Changing a minibinder against a cupin protein, trial by trial

The target, a cupin domain-containing protein from Pseudomonadota: MKTAAAIAGCLFVASVQAQDMGMVRKLQENKFDAVPGMPGCIGAAVQSGDPAKGPSVILFKGKAGCVVPWHWHTPTEQVMLVSGSAKFEMKGRKGSSTVGPGGYAMMPSKHVHQFRCVSACSGFVSADAAFDIHYVDAAGKEIPPDAALAKKK

The starting design, an 87-residue minibinder: MPLTPADRAFLALVRANLEFHVRVMLQPVPGDDDPTPETDGDVVEEIRRRGREERAAHRDNPGFLEGLDEVLADAMALFRRVVRARR

Predicted starting complex, target first:
Amino acid sequence: MKTAAAIAGCLFVASVQAQDMGMVRKLQENKFDAVPGMPGCIGAAVQSGDPAKGPSVILFKGKAGCVVPWHWHTPTEQVMLVSGSAKFEMKGRKGSSTVGPGGYAMMPSKHVHQFRCVSACSGFVSADAAFDIHYVDAAGKEIPPDAALAKKK
Amino acid sequence: MPLTPADRAFLALVRANLEFHVRVMLQPVPGDDDPTPETDGDVVEEIRRRGREERAAHRDNPGFLEGLDEVLADAMALFRRVVRARR
Repeated sequence: MKTAAAIAGCLFVASVQAQDMGMVRKLQENKFDAVPGMPGCIGAAVQSGDPAKGPSVILFKGKAGCVVPWHWHTPTEQVMLVSGSAKFEMKGRKGSSTVGPGGYAMMPSKHVHQFRCVSACSGFVSADAAFDIHYVDAAGKEIPPDAALAKKK
Repeated sequence: MPLTPADRAFLALVRANLEFHVRVMLQPVPGDDDPTPETDGDVVEEIRRRGREERAAHRDNPGFLEGLDEVLADAMALFRRVVRARR
């Protein structure tokens, strides 16, 4: 009649972490998709992680003249340009910076910036948390994507 | 003047950049309203834009400029091959 408390402090811990063996992706294995909330001129192919859930790396591409209007992201974002020409504008810095292949930009968490493919452009983007996008007006107030992406400038 | 090893290496990087651009930009994106004609023109213009940039930066280096012409011609040939294979 004595029930032993056979509570498993067993090996359940051993199966918590999926074994990450790394990965290699050939260029032709990429599947580009539209990115919700981004301009239609942007496409992305996930390299690693899940941008909807946590840290990720994507390969992005943008048509010539594509603009992602003034916005911020929750994650810190790093952009590493591989082809084409891109322009970055950062709130709080004067002017803009145009970069070619090998160009690098880092946008801290929630830092407001604007991105443009001056020519058709492509590169890698690393985000250290789930990806989001929040467009802002000139006063820094968040606006809907429809309003931001309909802007003429 | 003959190409230096540094010039040869840099031309190889330009070649790799343009081949990457051709192959990445010409992949379809579902949900793109007009993906094919605008994208093809954009790729040709990027090959030409990179050519103008490197020619200006190396205007005093005829050996580099000759190598650059070969790189640009090869990128255009790759572009045409990828477009034809799409049909």

The binder's first helix lay against target Leu27, Phe32, Lys61, Val82, Ser83 and Ala120. The loop after it ran past target Phe32, Asp33 and Lys63, and the second helix reached target Ala64, Gly84 and Ser119. All structures and binding outcomes here were estimated by computation, and none was measured. Each trial changed the reference, meaning the best design so far, and was compared with it.

Trial 1. With Glu46 to Lys, the binder was predicted to bind less avidly. From the second helix, the glutamate had rested against target Gly84 and hydrogen-bonded to its backbone and to target Ser119. The variant could not be placed reliably, but a longer, positive side chain that cannot accept hydrogen bonds plausibly suited this spot poorly. The starting design remained the reference.

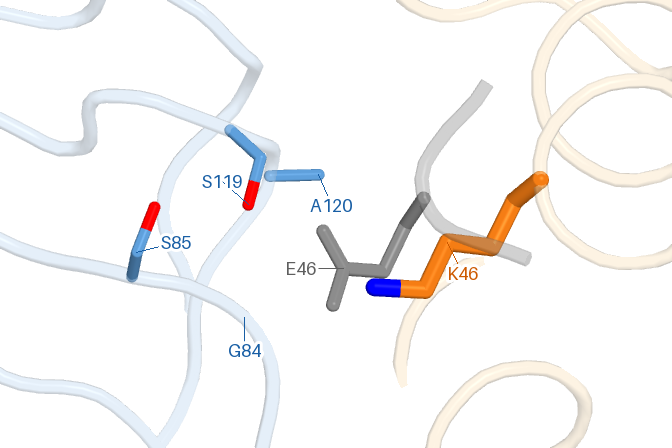
Glu46 to Lys near target Gly84, Ser85, Ser119 and Ala120, with the old side chain gray, the new one orange and target residues blue. Each close-up shows one of several predicted models, with close polar atoms joined by dashes; only those that persist from model to model count as bonds in the text.

Trial 2. With Met25 to Ile and Val29 to Glu, the modelled binder appeared to bind far less tightly. Met25, in the first helix, had touched target Lys61 and Ala120, while Val29, in the loop, had touched target Phe32 and Asp33. No dependable binding geometry emerged. Branching at position 25 or a negative charge beside target Asp33 could have been responsible, and both changes were dropped.

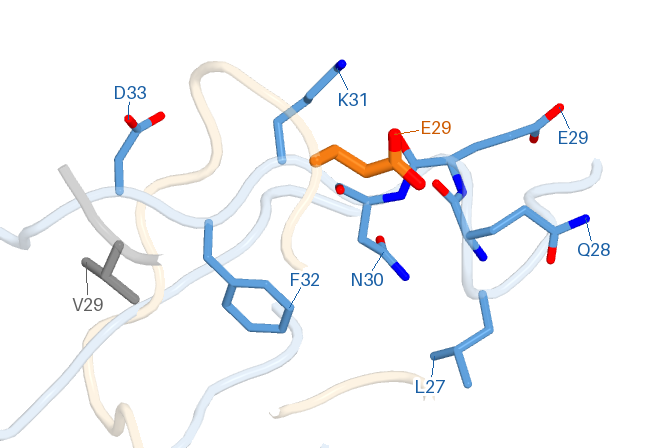
Val29 to Glu near target Phe32 and Asp33, with the variant laid onto the earlier design's pose.

Trial 3. Once His58 to Arg was in the sequence, predicted affinity was about the same. Neither side chain made lasting contact with the target from this part of the second helix, which probably explains the indifference. Binder Phe20 lost its contact with target Ser83 at no evident cost. The change was not kept.

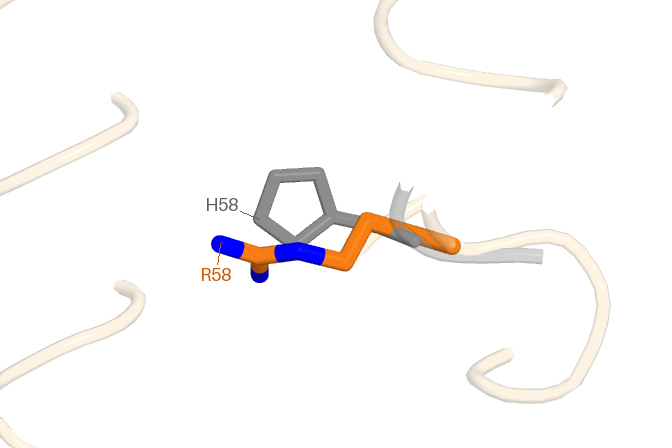
His58 to Arg, with no target residue close enough to be drawn.

Trial 4. With Glu46 to Gln, the binder was expected to bind much as before. Glutamine kept the hydrogen bond to target Ser119 but gave up the contacts with target Gly84, while small gains appeared elsewhere, including binder Phe20 against target Ser122. Set beside the lysine result, this suggested that a polar group of the right reach mattered more than a negative charge. The reference kept Glu46.

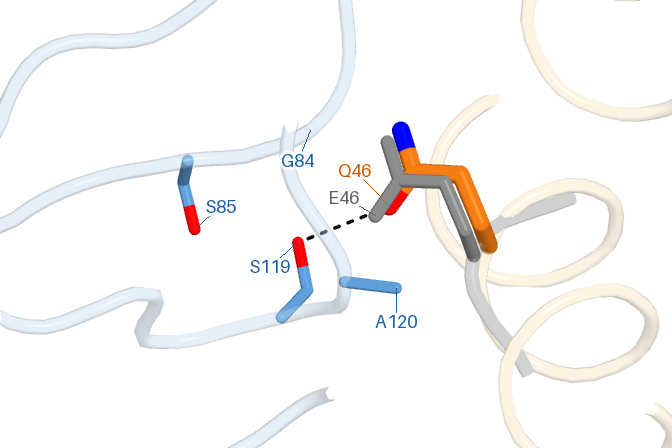
Glu46 to Gln near target Gly84, Ser85, Ser119 and Ala120.

Trial 5. With Met25 to Asp, the binder appeared in the prediction to bind far less tightly, and its placement was uncertain. Methionine had laid a flexible, nonpolar chain against target Lys61 and Ala120. Aspartate is shorter and costly to strip of water, and the nearby lysine evidently did not compensate. Met25 stayed.

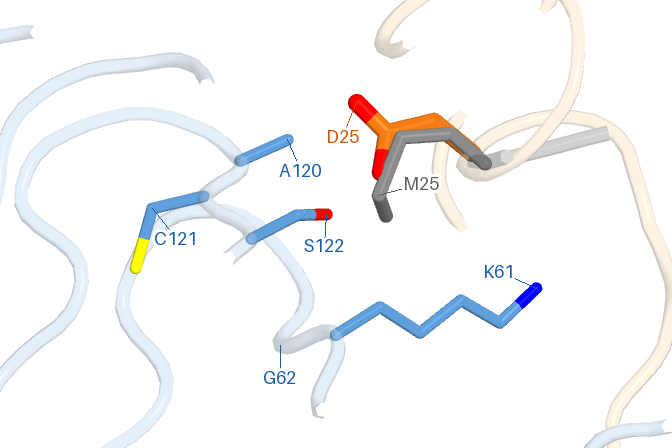
Met25 to Asp near target Lys61, Gly62, Ala120, Cys121 and Ser122.

Trial 6. Once Pro30 to Tyr and Arg49 to Ser were in the sequence, computed affinity was essentially unchanged. In the loop, proline had only grazed target Phe32, Asp33 and Ala34, whereas Tyr30 formed backbone-to-backbone hydrogen bonds with Phe32 and Ala34 and leaned on Asp33. In the second helix, Ser49 lost the arginine's faint contact with target Gly84, Ser85 and Ser119. Binder Asp34 gained salt bridges to target Lys61 and Lys63, but binder Asp42 lost its hydrogen bond to target Ala64. Gains and losses may have cancelled, and neither change was kept.

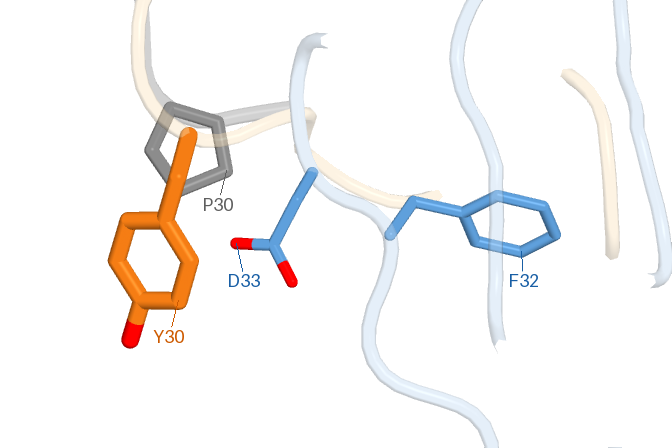
Pro30 to Tyr beside target Phe32 and Asp33.

Trial 7. With Pro35 to Trp, the binder was predicted to bind more avidly. The loop proline had made no steady contact, but tryptophan settled against target Cys41, Ile42, Lys61 and Lys63. Its broad ring can cover both nonpolar residues and the hydrocarbon stems of lysines. That apparently outweighed the contacts lost between binder Phe20 and target Ser83, and between binder Val29 and target Phe32. This design became the reference.

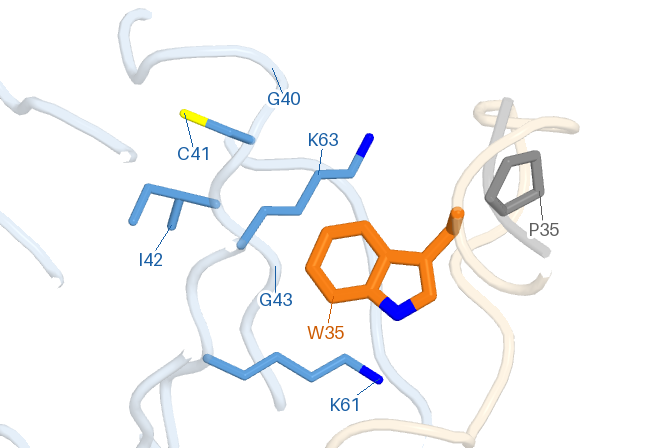
Pro35 to Trp among target Cys41, Ile42, Lys61 and Lys63.

Trial 8. With Pro30 to Glu, the modelled binder appeared to bind more tightly. Like tyrosine earlier, glutamate paired its backbone with target Phe32 and Ala34 and lay against Asp33. Proline lacks a backbone NH, so its removal probably permitted the pairing, although the tyrosine variant, with its second change and without Trp35, had shown no net benefit. Binder Val29 also regained target Phe32, Trp35 reached target Gly62, and Thr39 met target Lys63. Glu30 was carried forward.

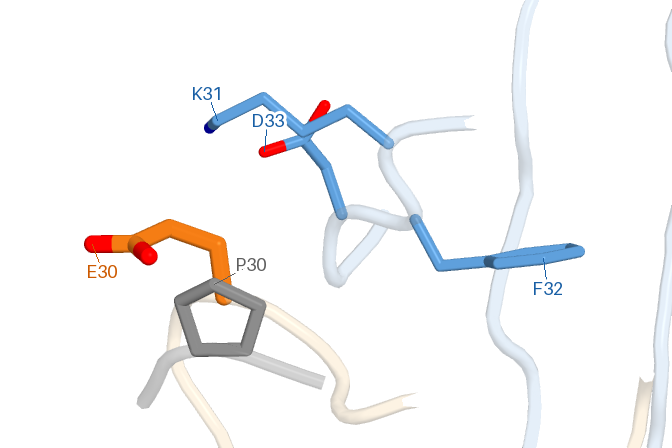
Pro30 to Glu beside target Lys31, Phe32 and Asp33.

Trial 9. Once Phe20 to Trp and Met25 to Phe were in the sequence, predicted affinity was much lower. Both first-helix positions touched more of the target: Trp20 added Ser83, Ser122 and Phe124 to the existing Leu27, Leu59 and Val82, and Phe25 added Gly62, Cys121 and Ser122. Yet binder Trp35 lost target Cys41, and binder Glu46 no longer rested on target Gly84. The extra bulk may have disturbed the overall fit, though neither change could be singled out. Both were discarded.

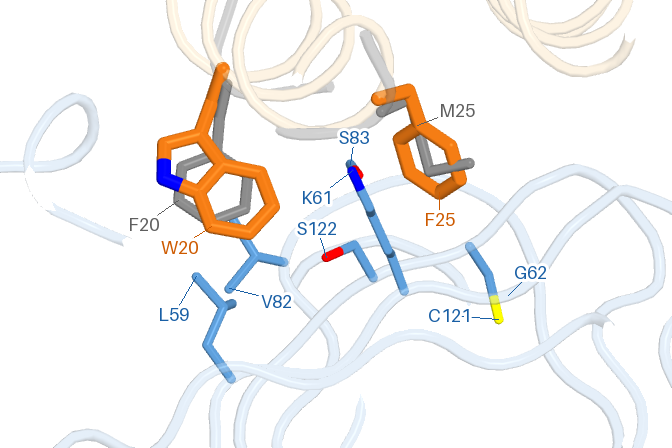
Phe20 to Trp and Met25 to Phe near target Leu59, Lys61, Val82, Ser83 and Ser122.

Trial 10. With Arg50 to Lys, the binder was expected to bind about as avidly as before. The arginine, in the second helix, had only brushed target Pro101, and lysine kept the charge while making no regular contact. Binder Phe20 regained target Ser83, and binder Val24 lost some contact with target Lys61. The position seemed peripheral, and the reference stood.

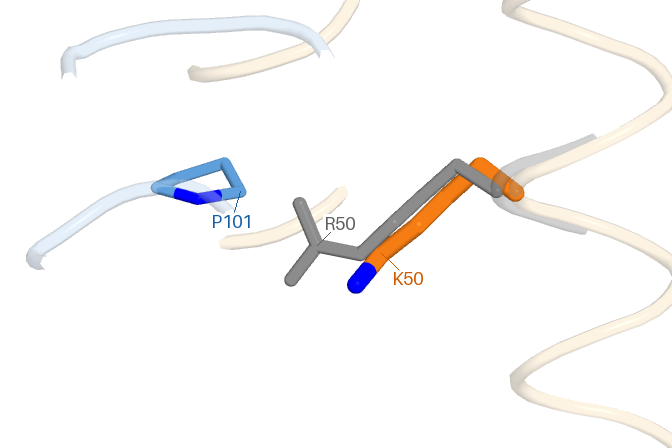
Arg50 to Lys near target Pro101.

Trial 11. With Glu46 to Leu, the binder was computed to bind far less tightly. Leucine could not hydrogen-bond to target Ser119 and scarcely reached it, Gly84 or Ala120. Binder Asp42 also slipped off target Ala120. Of the replacements tried here, only glutamine had visibly kept the serine bond and held its ground, which pointed to that bond as the position's main job. Glu46 was retained.

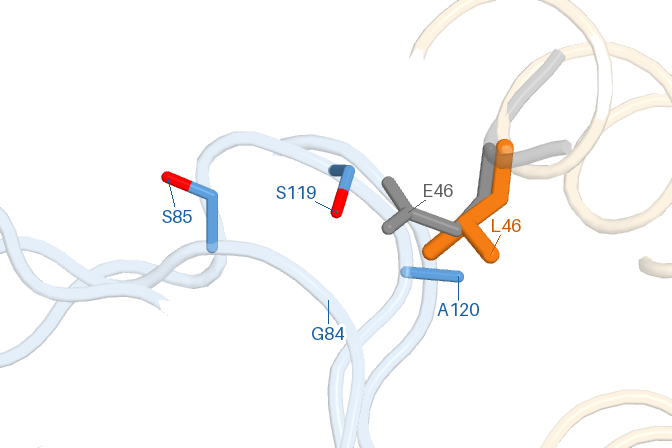
Glu46 to Leu near target Gly84, Ser85, Ser119 and Ala120.

Trial 12. Once Thr39 to Val was in the sequence, predicted affinity was higher. Both residues touched target Lys63 from the second helix, so the contacts did not explain the gain. Valine has a methyl in place of threonine's hydroxyl and may have better suited the lysine's nonpolar stem. Val39 joined the reference.

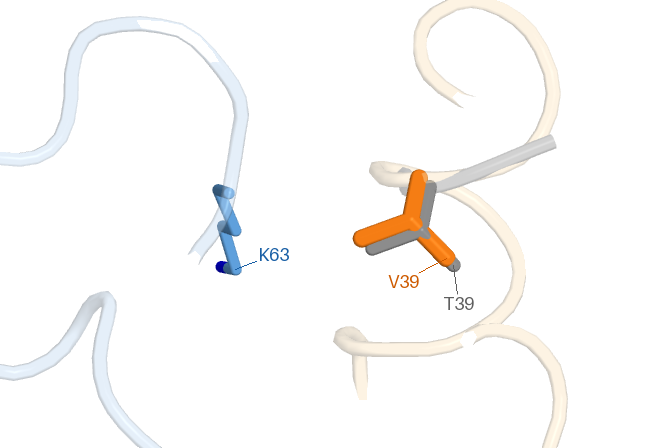
Thr39 to Val beside target Lys63.

Trial 13. With Val24 to Arg, the binder was predicted to bind far less avidly. From the first helix, valine had nestled among target Leu27, Phe32 and Lys61, with a backbone hydrogen bond to Lys61. The variant had no trustworthy placement. A long, positive side chain was probably hard to fit into a largely nonpolar recess beside a lysine, and Val24 stayed.

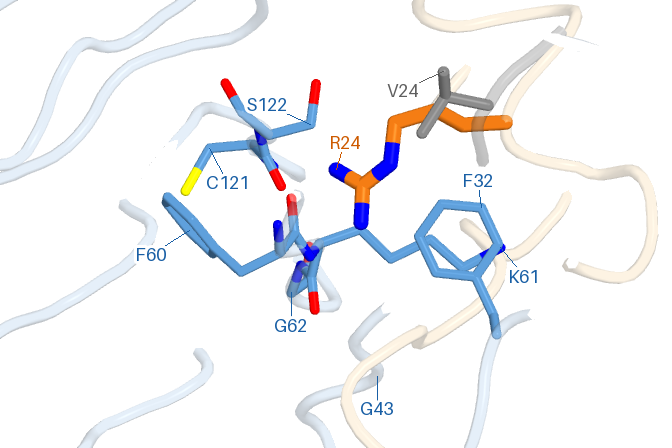
Val24 to Arg near target Phe32, Phe60 and Lys61, with the variant laid onto the earlier design's pose.

Trial 14. With Gln27 to Met and Asp32 to Ala, both in the loop, the modelled binder appeared to bind more tightly. Met27 gave up the glutamine's hydrogen bond to the backbone of target Leu27, but kept the backbone bond to target Lys61 and spread from target Phe32 onto Leu27, Gln28 and Asn30. Ala32 lost the aspartate's salt bridge to target Lys63, and binder Arg23 and Val24 each shed some contact. Wider nonpolar coverage may have outweighed these losses, though the two changes were not tested apart. Both were carried forward.

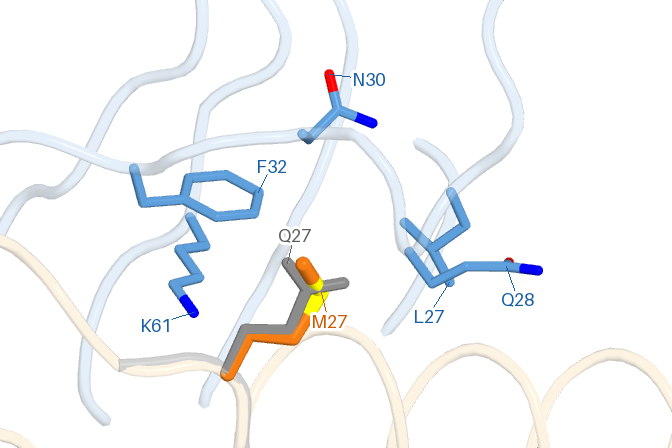
Gln27 to Met among target Leu27, Gln28, Asn30, Phe32 and Lys61.

Trial 15. Once Glu38 to Asp and Asp42 to Tyr were in the sequence, computed affinity was lower. In the second helix, Asp38 preserved the salt bridge to target Lys63 and also pressed against that residue. Tyr42 touched target Lys63 and Ala64 but lost the aspartate's hydrogen bond to the Ala64 backbone. That loss was a plausible cause, although shortening residue 38 may have contributed. Neither change was kept.

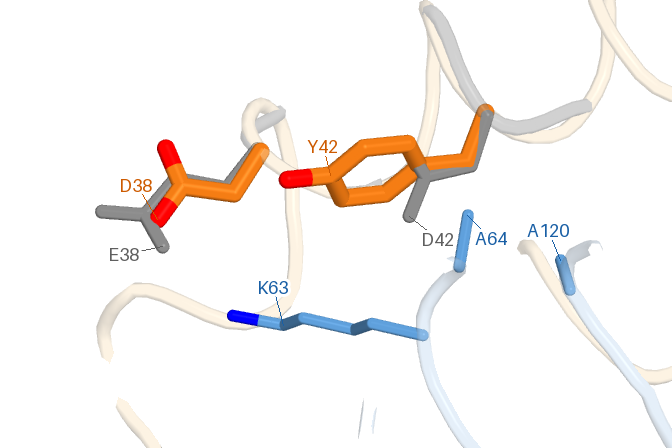
Glu38 to Asp and Asp42 to Tyr near target Lys63, Ala64 and Ala120.

Trial 16. With Trp35 to Met, the binder was expected to bind less avidly. Methionine still reached target Cys41, Lys61 and Lys63, but not Ile42 or Gly62. New contacts from binder Ala32 to target Ala34, and from binder Asp34 to target Gly40 and Cys41, did not make up the difference. The patch seemed to favor a broad ring over a slender chain, and Trp35 stayed.

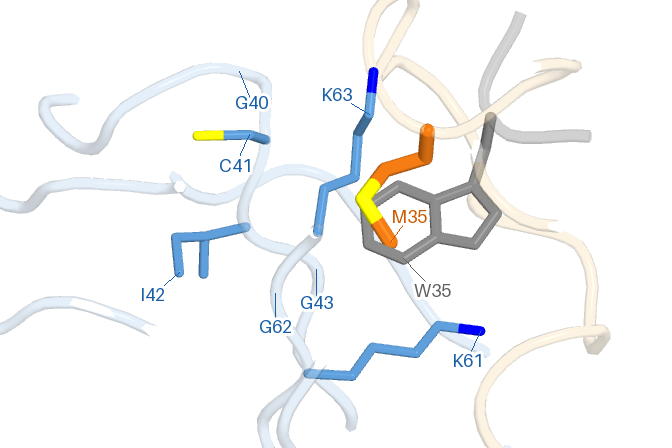
Trp35 to Met among target Cys41, Ile42, Lys61, Gly62 and Lys63.

Trial 17. With Met27 to Glu and Asp42 to Tyr, the binder appeared in the prediction to bind far less tightly. Glu27 held on to target Phe32 and the backbone bond to Lys61 but withdrew from target Leu27, Gln28 and Asn30. Tyr42 again lacked the hydrogen bond to target Ala64. The drop exceeded that of the earlier Tyr42 variant, hinting that a charge at position 27 was costly, but the partner changes differed and neither was isolated. Both were discarded.

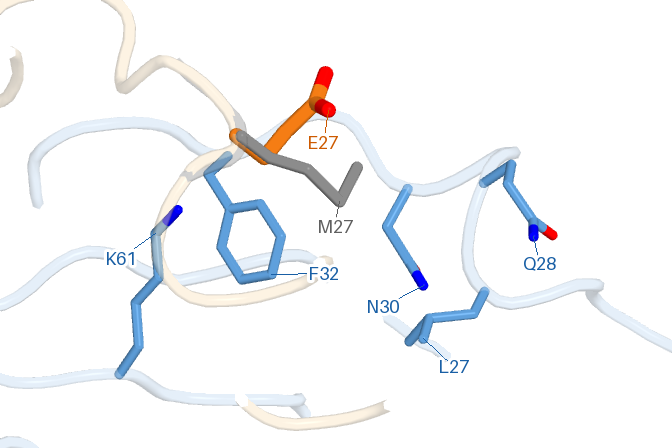
Met27 to Glu near target Leu27, Gln28, Asn30, Phe32 and Lys61.

Trial 18. Once Met25 to Phe was in the sequence, predicted affinity was much lower. Phenylalanine touched the same target residues as methionine, by now Lys61, Ala120, Cys121 and Ser122, and added Gly62. However, binder Trp35 lost target Gly62, and binder Glu46 again came away from target Gly84. The rigid ring probably displaced neighboring contacts, and it may have been enough to account for trial 9. Met25 was retained.

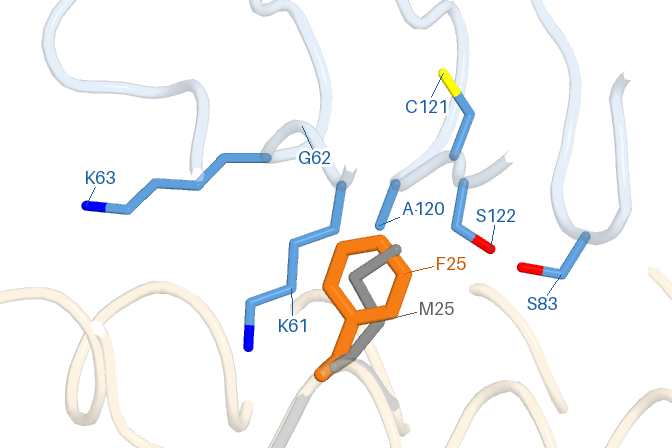
Met25 to Phe near target Lys61, Gly62, Ala120, Cys121 and Ser122.

The best design overall came from trial 14 and carried Gln27 to Met, Pro30 to Glu, Asp32 to Ala, Pro35 to Trp and Thr39 to Val. It was predicted to bind far better than the starting design, with a confidently modelled interface.

Its sequence: MPLTPADRAFLALVRANLEFHVRVMLMPVEGADDWTPEVDGDVVEEIRRRGREERAAHRDNPGFLEGLDEVLADAMALFRRVVRARR

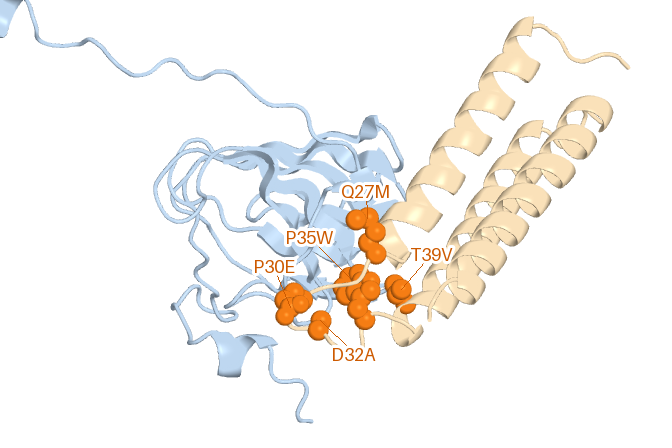
The whole final complex, with the target pale blue, the binder pale orange and the side chains that differ from the start as orange spheres.

Against this target, the predictions favored a closely fitted first helix, with compact, nonpolar Val24 against target Leu27 and Phe32 and flexible Met25 between target Lys61 and Ala120 to Ser122. Binder Asn17, Phe20 and His21 supported it around target Val82 and Ser83, but were never varied alone. In the loop, the favored design had Met27 over target Leu27 and Phe32, Val29 against Phe32 and Asp33, a non-proline residue at position 30 for backbone pairing, and the broad ring of Trp35 across target Cys41, Ile42 and Lys61 to Lys63.

The second helix fared best with valine at position 39, an acidic residue at 38 facing target Lys63, Asp42 bonded to the backbone of target Ala64, and glutamate or glutamine at 46 bonded to target Ser119. The predictions disfavored arginine at 24, aspartate or phenylalanine at 25, methionine at 35, and lysine or leucine at 46. Less certainly, because they came in pairs, they also weighed against tryptophan at 20, isoleucine at 25, glutamate at 27 or 29, aspartate at 38 and tyrosine at 42.